# Reading mutations in a minibinder for a Meloidogyne protein

The target is a TAR DNA-binding protein 43 N-terminal domain-containing protein from Meloidogyne, possibly just one domain of it. Its binding site combines strand residues with a loop bearing aromatic, aliphatic and charged side chains.

Target sequence: MSEQRFVKVREDGEIVAVPLSPTGELSLHMLKIAFPRAYGLKYTDQIVPTRPNPSKYLVYFDGKEFFSDPIAGWNGIFEVMCTPPPPSPPRRPMSGILS

Starting minibinder, 91 residues: SEAEVIRRQREFLLGIVPDLLPTIERNAKQALEEFDGDYDRLYGRVKKYRSQVLRAKSPAELKRIFDKLNRVNVEADDVKAEDEAAMAALQ

Modelled complex:
């Protein structure tokens, strides 16, 4: 049985396990399956409680397929960066014609 | 193709900017006055790097701009932490 590796990705407190590639890389495609508006990730340097707001580092995406591996690897919890959702539709139908 | 990679890298970097600018501005509004200069400098750097992203013509140039944006992100978090610690000390 092949062993599937995952990365923990958080949006607003909800954590989703996103599968890594067979070579241990995170693809933007797989991230978008879990978070359709995702474009990026960030992570904390460490979870040491010496500061209330530890510095967060951006994960690089090279424009191809995979995010660059973080220095400490894919262990821990990553924050997803998403584009804003589309505007809400009107509250009531103001247009009676749809072609 | 290299042109498509550049376009996707540019999109990635331009997605970061609307996250950073409002965050810095929001933090500055809540900040102790002694930190106003730090936030102004960081805000100006992000705007400068946004312009550089729009003009960049190679993947290597875009990577260097990413590193600069990442540095601003870290510095903004550091300034915020110092600001909050100073504010807590006043209470």
């Amino acid at each position: 049985m092949s062993e599937q590796r995952f990365v923990k990705v958080r949006e607003d407190g909800e954590i989703v396990a996103v599968p890594l590639s067979p070579t241990g890389e995170l693809s933007l495609h797989m991230l978008k399956i879990a978070f359709p508006r995702a474009y990026g990730l960030k992570y904390t340097d460490q979870i040491v409680p010496t500061r209330p707001n530890p510095s967060k580092y951006l994960v690089y995406f090279d424009g191809k397929e995979f995010f660059s591996d973080p220095i400490a690897g894919w262990n821990g919890i990553f924050e997803v960066m998403c584009t804003p959702p589309p505007p809400s539709p009107p509250r009531r139908p103001m247009s009676g014609i749809l072609s | 193709s290299e042109a498509e990679v550049i376009r996707r890298q540019r999109e990635f970097l331009l997605g970061i900017v609307p996250d950073l600018l409002p965050t810095i501005e929001r933090n500055a509004k809540q900040a102790l006055e002694e930190f106003d200069g730090d936030y102004d400098r960081l805000y100006g750097r992000v705007k400068k790097y946004r312009s550089q992203v729009l003009r960049a013509k190679s993947p290597a140039e875009l990577k260097r701009i990413f590193d600069k944006l990442n540095r601003v992100n870290v510095e903004a978090d550091d300034v915020k932490a110092e600001d909050e610690a100073a504010m807590a000390a006043l209470q």

The binder's first and third helices meet the target mainly along its Ser55 to Lys64 loop. All structures and binding outcomes here are predictions, with no measurements behind them. Every mutation is in the binder, and each mutant is compared with the parent sequence, the best design so far.

## Arg8Ile + Val74Asn

Does this mutant hold the target as well as the parent sequence?

Prediction: No, far less well. Binder Arg8 originally hydrogen-bonds to the backbone of target Gly63 and Lys64, while binder Val74 rests against target Tyr57. Isoleucine cannot make those bonds and asparagine is more polar than valine, but the mutant cannot be placed reliably, leaving the cause open.

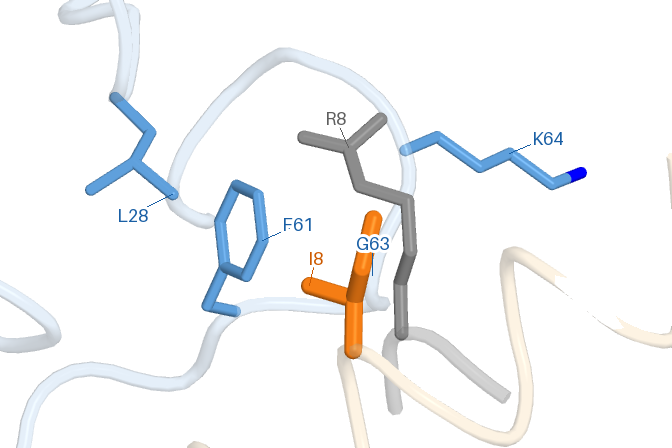
Arg8Ile near target Phe61, Gly63 and Lys64, with the old side chain gray, the new one orange and target residues blue. These views use one predicted model apiece and draw its polar contacts as dashes; the text counts only contacts that most of the models share.

## Val5Phe + Phe12Val

Is this pair affinity-enhancing, affinity-reducing or neutral?

Prediction: Strongly affinity-reducing, with no dependable binding geometry. In the parent sequence, Val5 touches target Gly63 and Lys64, and Phe12 nestles against target Tyr39, Tyr60 and Phe61. Valine may be too small for that aromatic patch, or the new ring at position 5 may crowd the loop.

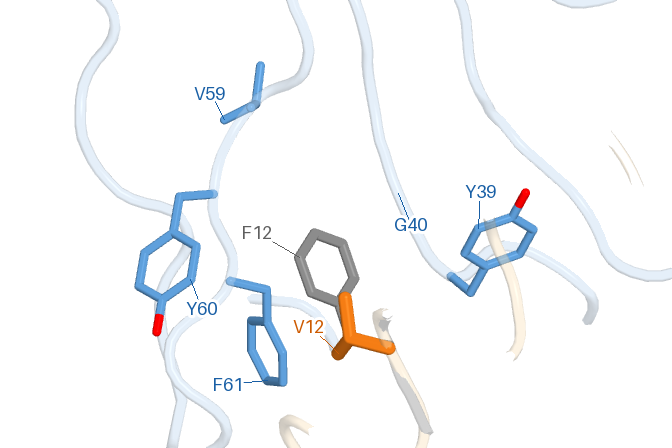
Phe12Val overlaid on the parent pose, beside target Tyr39, Tyr60 and Phe61.

## Pro59Arg + Phe66Leu

True or false: this mutant binds less well than the parent sequence?

Prediction: True, by a wide margin, and its placement is uncertain. Binder Pro59 only grazes target Tyr60, whereas binder Phe66 covers target Leu58, Val59 and Tyr60. Losing that broad ring is a plausible cause, though neither mutation is tested alone.

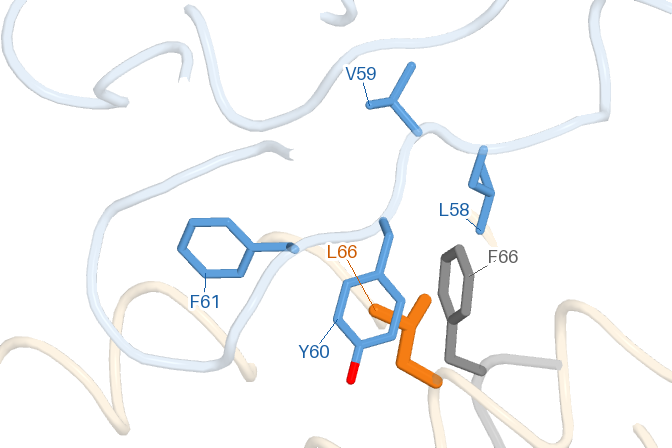
Phe66Leu beside target Leu58, Val59 and Tyr60.

## Gln9Arg + Asp77Tyr

Does the binder keep its grip with these mutations?

Prediction: No, it holds much less well. Binder Arg9 retains glutamine's hydrogen bonds to target Tyr60 and the Asp62 backbone. Binder Tyr77 lies against target Ser55 and Lys56 but lacks aspartate's bond to the Lys56 backbone. That loss, or the more positive charge near a lysine-bearing loop, may contribute.

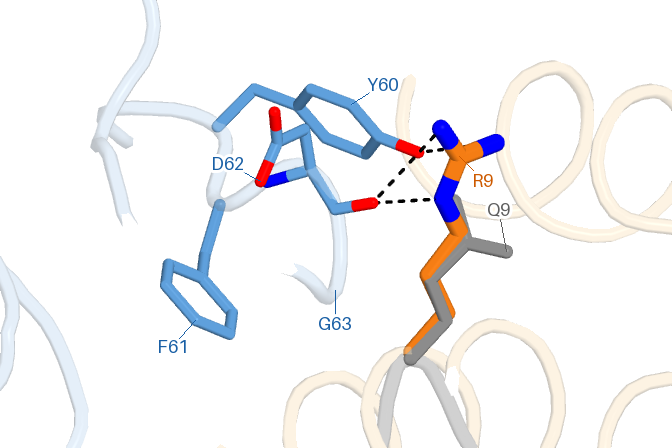
Gln9Arg near target Tyr60 and Asp62.

## Lys63Leu + Asn73His

Would you class this mutant as enhancing, reducing or neutral for affinity?

Prediction: Sharply reducing. Before mutation, binder Lys63 leans on target Tyr60, and binder Asn73 bonds to the target's Lys56 backbone and touches its Leu58. No trustworthy complex emerges to show which replacement matters.

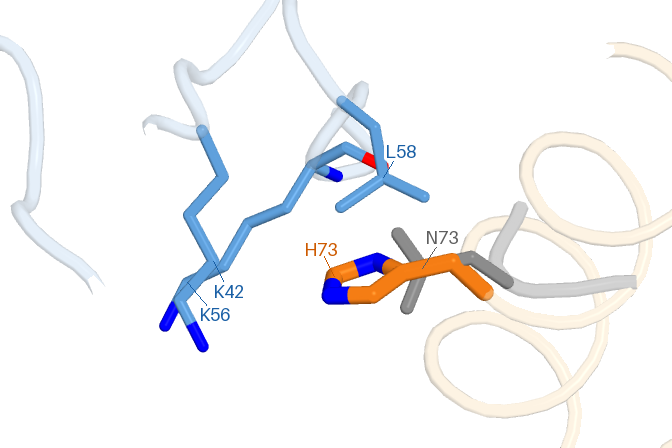
Asn73His near target Lys42, Lys56 and Leu58.

## Pro59Arg + Phe66Ala

True or false: these mutations weaken binding?

Prediction: True, greatly, and the docking becomes uncertain. Alanine leaves only a methyl group where binder Phe66 meets target Leu58, Val59 and Tyr60. Lost packing would fit the leucine result too, but both mutants also carry Pro59Arg.

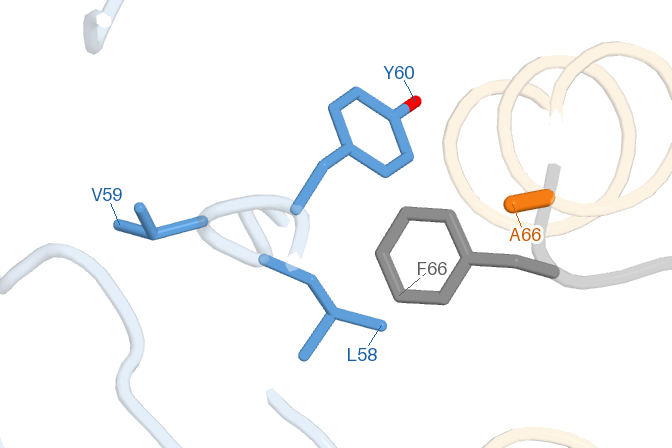
Phe66Ala beside target Leu58, Val59 and Tyr60.

## Arg8Asp + Val74Ile

Does this mutant hold on as well as before?

Prediction: No, far less well. Aspartate shortens binder residue 8 and reverses its charge beside the target's Gly63 and Lys64 backbone, while isoleucine adds bulk where binder Val74 meets target Tyr57. Without a reliable structure, either remains a possible cause.

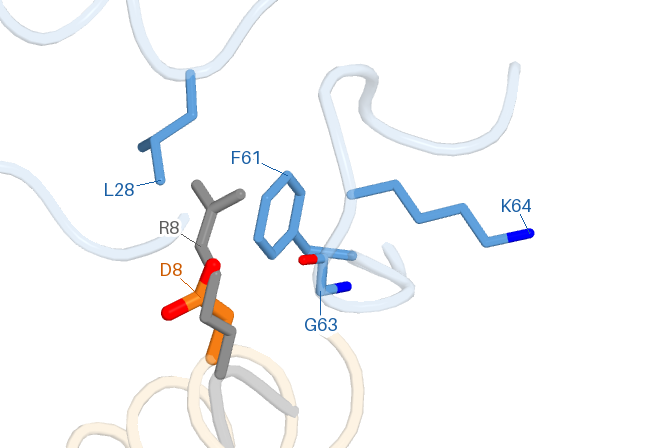
Arg8Asp near target Phe61, Gly63 and Lys64.

## Val5Gln + Asp77Gln

Is this pair affinity-enhancing, affinity-reducing or neutral?

Prediction: Affinity-enhancing, and it becomes the parent sequence. Binder Gln5 keeps valine's packing against target Gly63 and Lys64 and adds a hydrogen bond to the target's Asp62 backbone. Binder Gln77 preserves contact with target Ser55 and the bond to the Lys56 backbone, although binder Asp78 loses its bond to that serine. Long, neutral amides may suit the loop's exposed backbone, but the gain belongs to the pair.

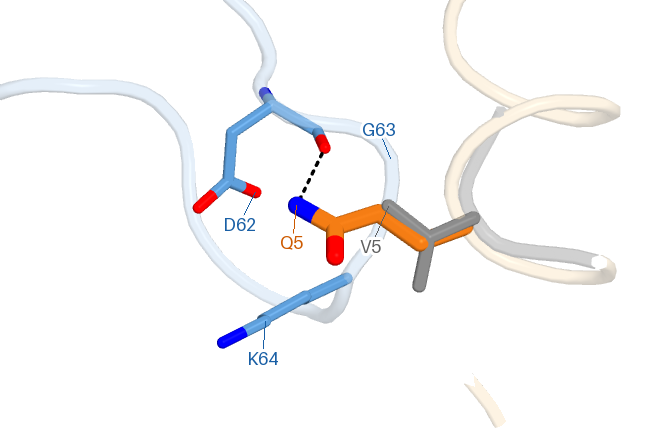
Val5Gln beside target Asp62, Gly63 and Lys64.

## Asp19Gln + Lys63Leu

True or false: this mutant no longer binds as well as the parent sequence?

Prediction: True, it binds much less well and has no clear placement. Neutral glutamine cannot reproduce binder Asp19's salt bridge to target Lys42. Lys63Leu, beside target Tyr60, also appears in an earlier setback, so the charge loss need not be responsible.

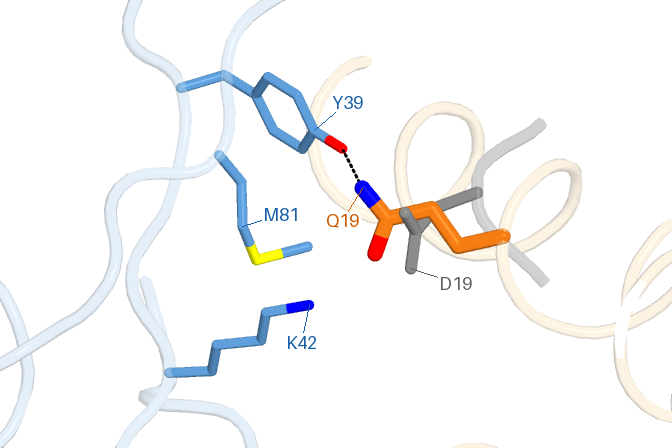
Asp19Gln near target Tyr39, Lys42 and Met81.

## Asn70Thr + Asp78Asn

Is the target held as firmly after these mutations?

Prediction: No, far less firmly. Binder Asn70 packs against target Leu58 and bonds to its backbone, but the shorter threonine hardly reaches it. Neutralizing binder Asp78 removes the salt bridge to target Arg51, and binder Asn73 also slips off target Leu58. Together these losses probably explain the drop.

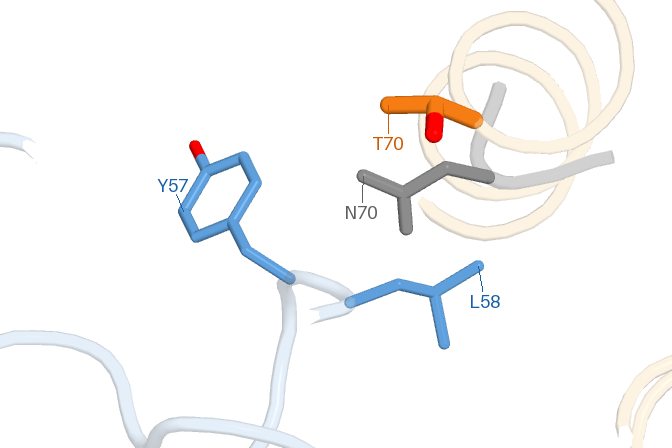
Asn70Thr beside target Tyr57 and Leu58.

## Phe66Tyr + Gln77Phe

How would you classify this pair's effect on affinity?

Prediction: Strongly reducing. Binder Tyr66 gains a bond to the target's Val59 backbone but keeps only Tyr60 of its three packing partners. Binder Phe77 gives up target Ser55 and Lys56 and merely brushes Arg51. The binder shifts, and its Gly15, Asn70 and Asn73 lose hydrogen bonds, apparently outweighing the new one.

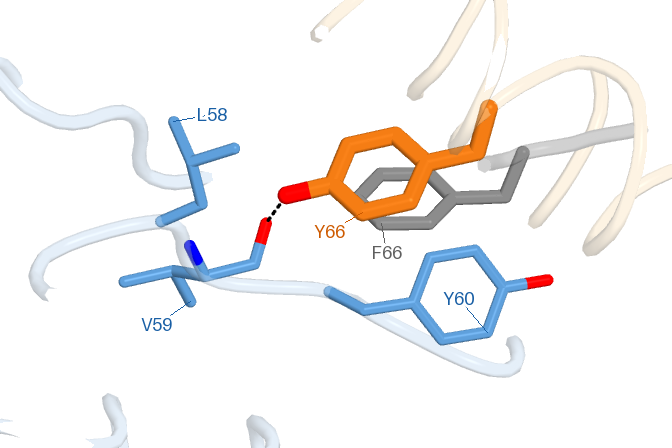
Phe66Tyr beside target Leu58, Val59 and Tyr60.

## Gly15Pro + Asn73Ser

True or false: binding suffers with this pair?

Prediction: True, severely, with no convincing complex. The backbone of binder Gly15 bonds to target Tyr39, and proline may distort that helical turn. Serine may also fall short of the target's Lys56 and Leu58, which binder Asn73 reaches.

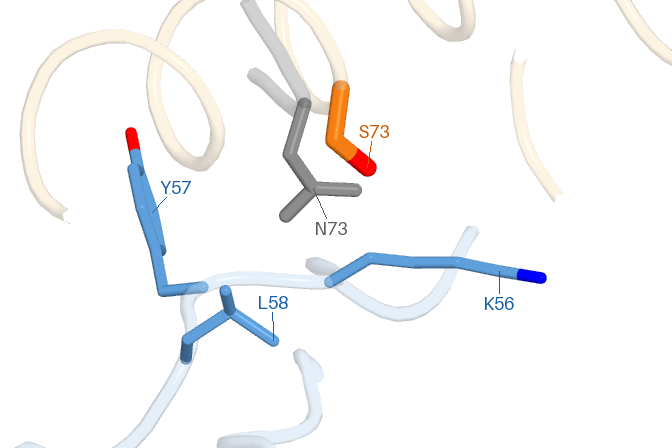
Asn73Ser near target Lys56, Tyr57 and Leu58.

## Phe12Lys + Phe66Leu

Does this mutant grip as well as the parent sequence?

Prediction: No, far less well, and its orientation is unresolved. Both binder phenylalanines normally press on target Tyr60 and its neighbors. Substituting a charged chain and a smaller aliphatic one probably undermines this hydrophobic center.

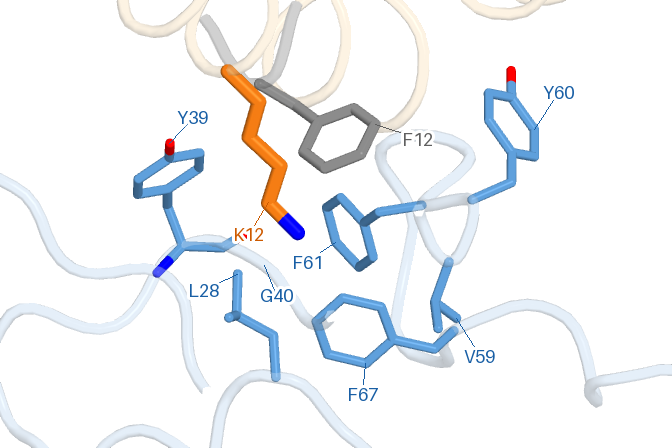
Phe12Lys overlaid on the parent pose, near target Tyr39, Tyr60 and Phe61.

## Asp19Glu + Phe66Met

Do these mutations enhance affinity, reduce it or leave it unchanged?

Prediction: They reduce it greatly. Glutamate keeps the charge that binder Asp19 offers target Lys42, and methionine keeps position 66 hydrophobic opposite target Leu58 to Tyr60. Length and shape may therefore matter, though no reliable structure shows how.

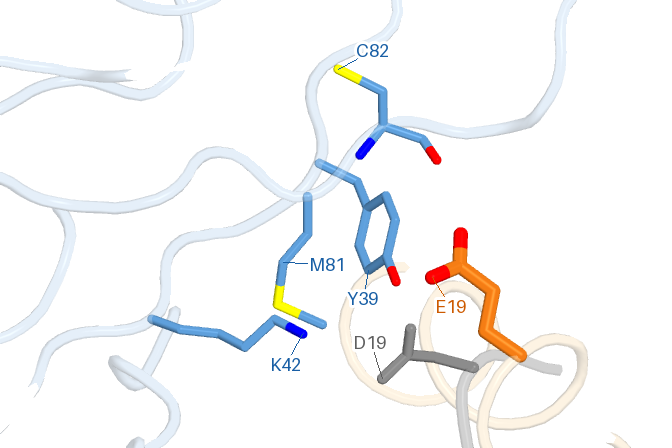
Asp19Glu overlaid on the parent pose, near target Tyr39, Lys42 and Met81.

## Gln9Leu + Phe66Tyr

True or false: this mutant binds more weakly than the parent sequence?

Prediction: True, much more weakly, and its position is uncertain. Leucine cannot make binder Gln9's hydrogen bond to target Tyr60. Tyrosine again adds a hydroxyl where binder Phe66 packs against the loop, which may be hard to accommodate.

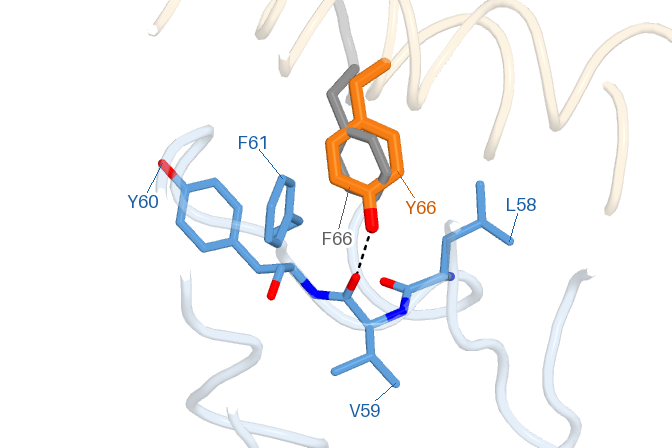
Phe66Tyr near target Leu58, Val59, Tyr60 and Phe61.

## Arg8Met + Glu84Leu

Does the binder hold on equally well with this pair?

Prediction: No, far less well. Binder Met8 still touches target Gly63 but loses arginine's contact with target Phe61 and its bonds to the Gly63 and Lys64 backbone. Binder Leu84 loses glutamate's faint contact with target Asn53. Which change matters is unclear.

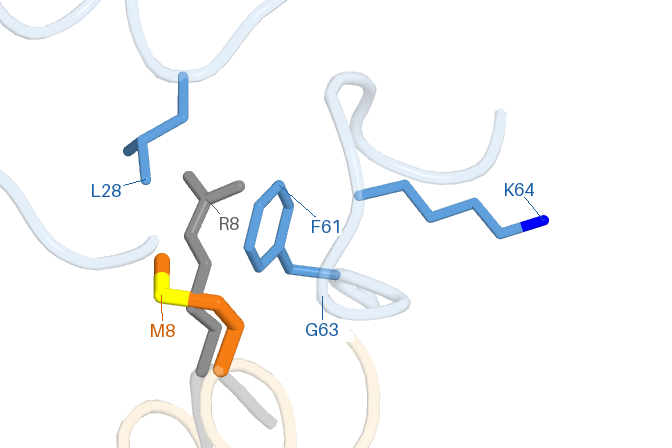
Arg8Met near target Phe61, Gly63 and Lys64.

## Gly15Asn + Asn73Asp

Would you class this mutant as enhancing, reducing or neutral for affinity?

Prediction: Enhancing, so both mutations join the parent sequence. Binder Asn15 keeps its backbone bond to target Tyr39 and adds packing against that residue. Binder Asp73 trades contacts with target Lys56 and Leu58 for a salt bridge to target Lys42, which binder Asp19 relinquishes. Binder Asp78 regains its bond to target Ser55. The added packing, the new charge partner or both may help.

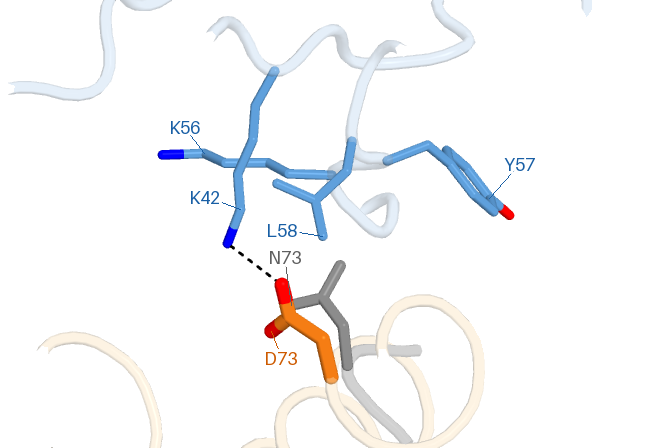
Asn73Asp near target Lys42, Lys56 and Leu58.

## Arg8Gly + Leu62Phe

True or false: these mutations weaken binding?

Prediction: False; binding is about the same, and the parent sequence stays. Binder Gly8 loses arginine's bonds to target Gly63 and Lys64, while binder Phe62 just reaches target Tyr60, where leucine has no steady contact. Binder Gln9 gains a bond to the target's Asp62 backbone, but binder Gln5 loses packing on target Gly63, and binder Asp78 its bond to target Ser55. Arginine's bonds thus seem dispensable here, so their loss alone may not explain the earlier position 8 results.

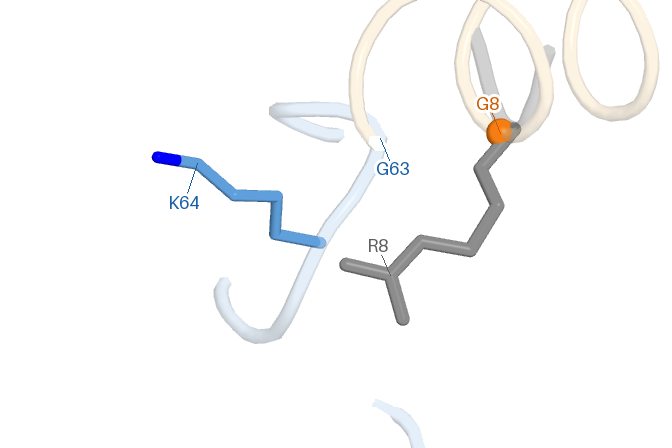
Arg8Gly beside target Gly63 and Lys64.

## The resulting design

The best design carries Val5Gln + Gly15Asn + Asn73Asp + Asp77Gln. It is predicted to bind far better than the start, with a confidently modelled interface.

Final sequence: SEAEQIRRQREFLLNIVPDLLPTIERNAKQALEEFDGDYDRLYGRVKKYRSQVLRAKSPAELKRIFDKLNRVDVEAQDVKAEDEAAMAALQ

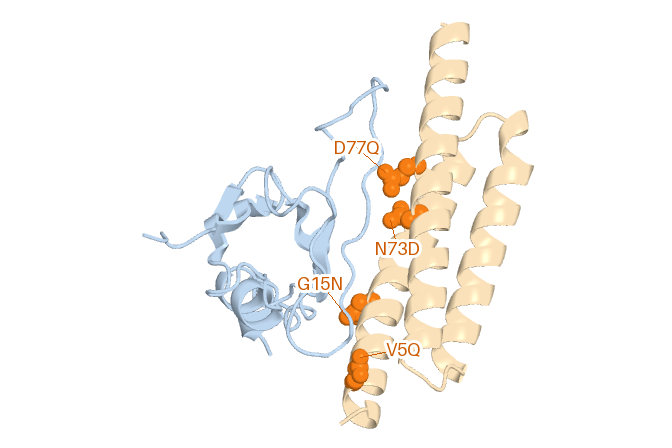
The final complex, with the target pale blue, the binder pale orange and side chains differing from the start as orange spheres.

## What this target wants

The predictions favor a hydrophobic center, with binder Phe12, Ile16 and Phe66 covering target Tyr39 and Leu58 to Phe61, flanked by binder Lys63 and Val74. Every mutant replacing either phenylalanine fares far worse, although each carries a second mutation.

Around that center they favor amides: binder Gln5, Asn70 and Gln77 for the target's loop backbone, Gln9 for target Tyr60, and Asn15 against target Tyr39. Binder aspartates at 73 and 78 complement target Lys42 and Arg51. Arginine suits binder position 8, though glycine is tolerated alongside Leu62Phe.

With the same caution about paired mutations, the predictions argue against aromatic rings at binder positions 5 and 77, proline at 15, leucine at 63, and shortening residue 70 while neutralizing 78.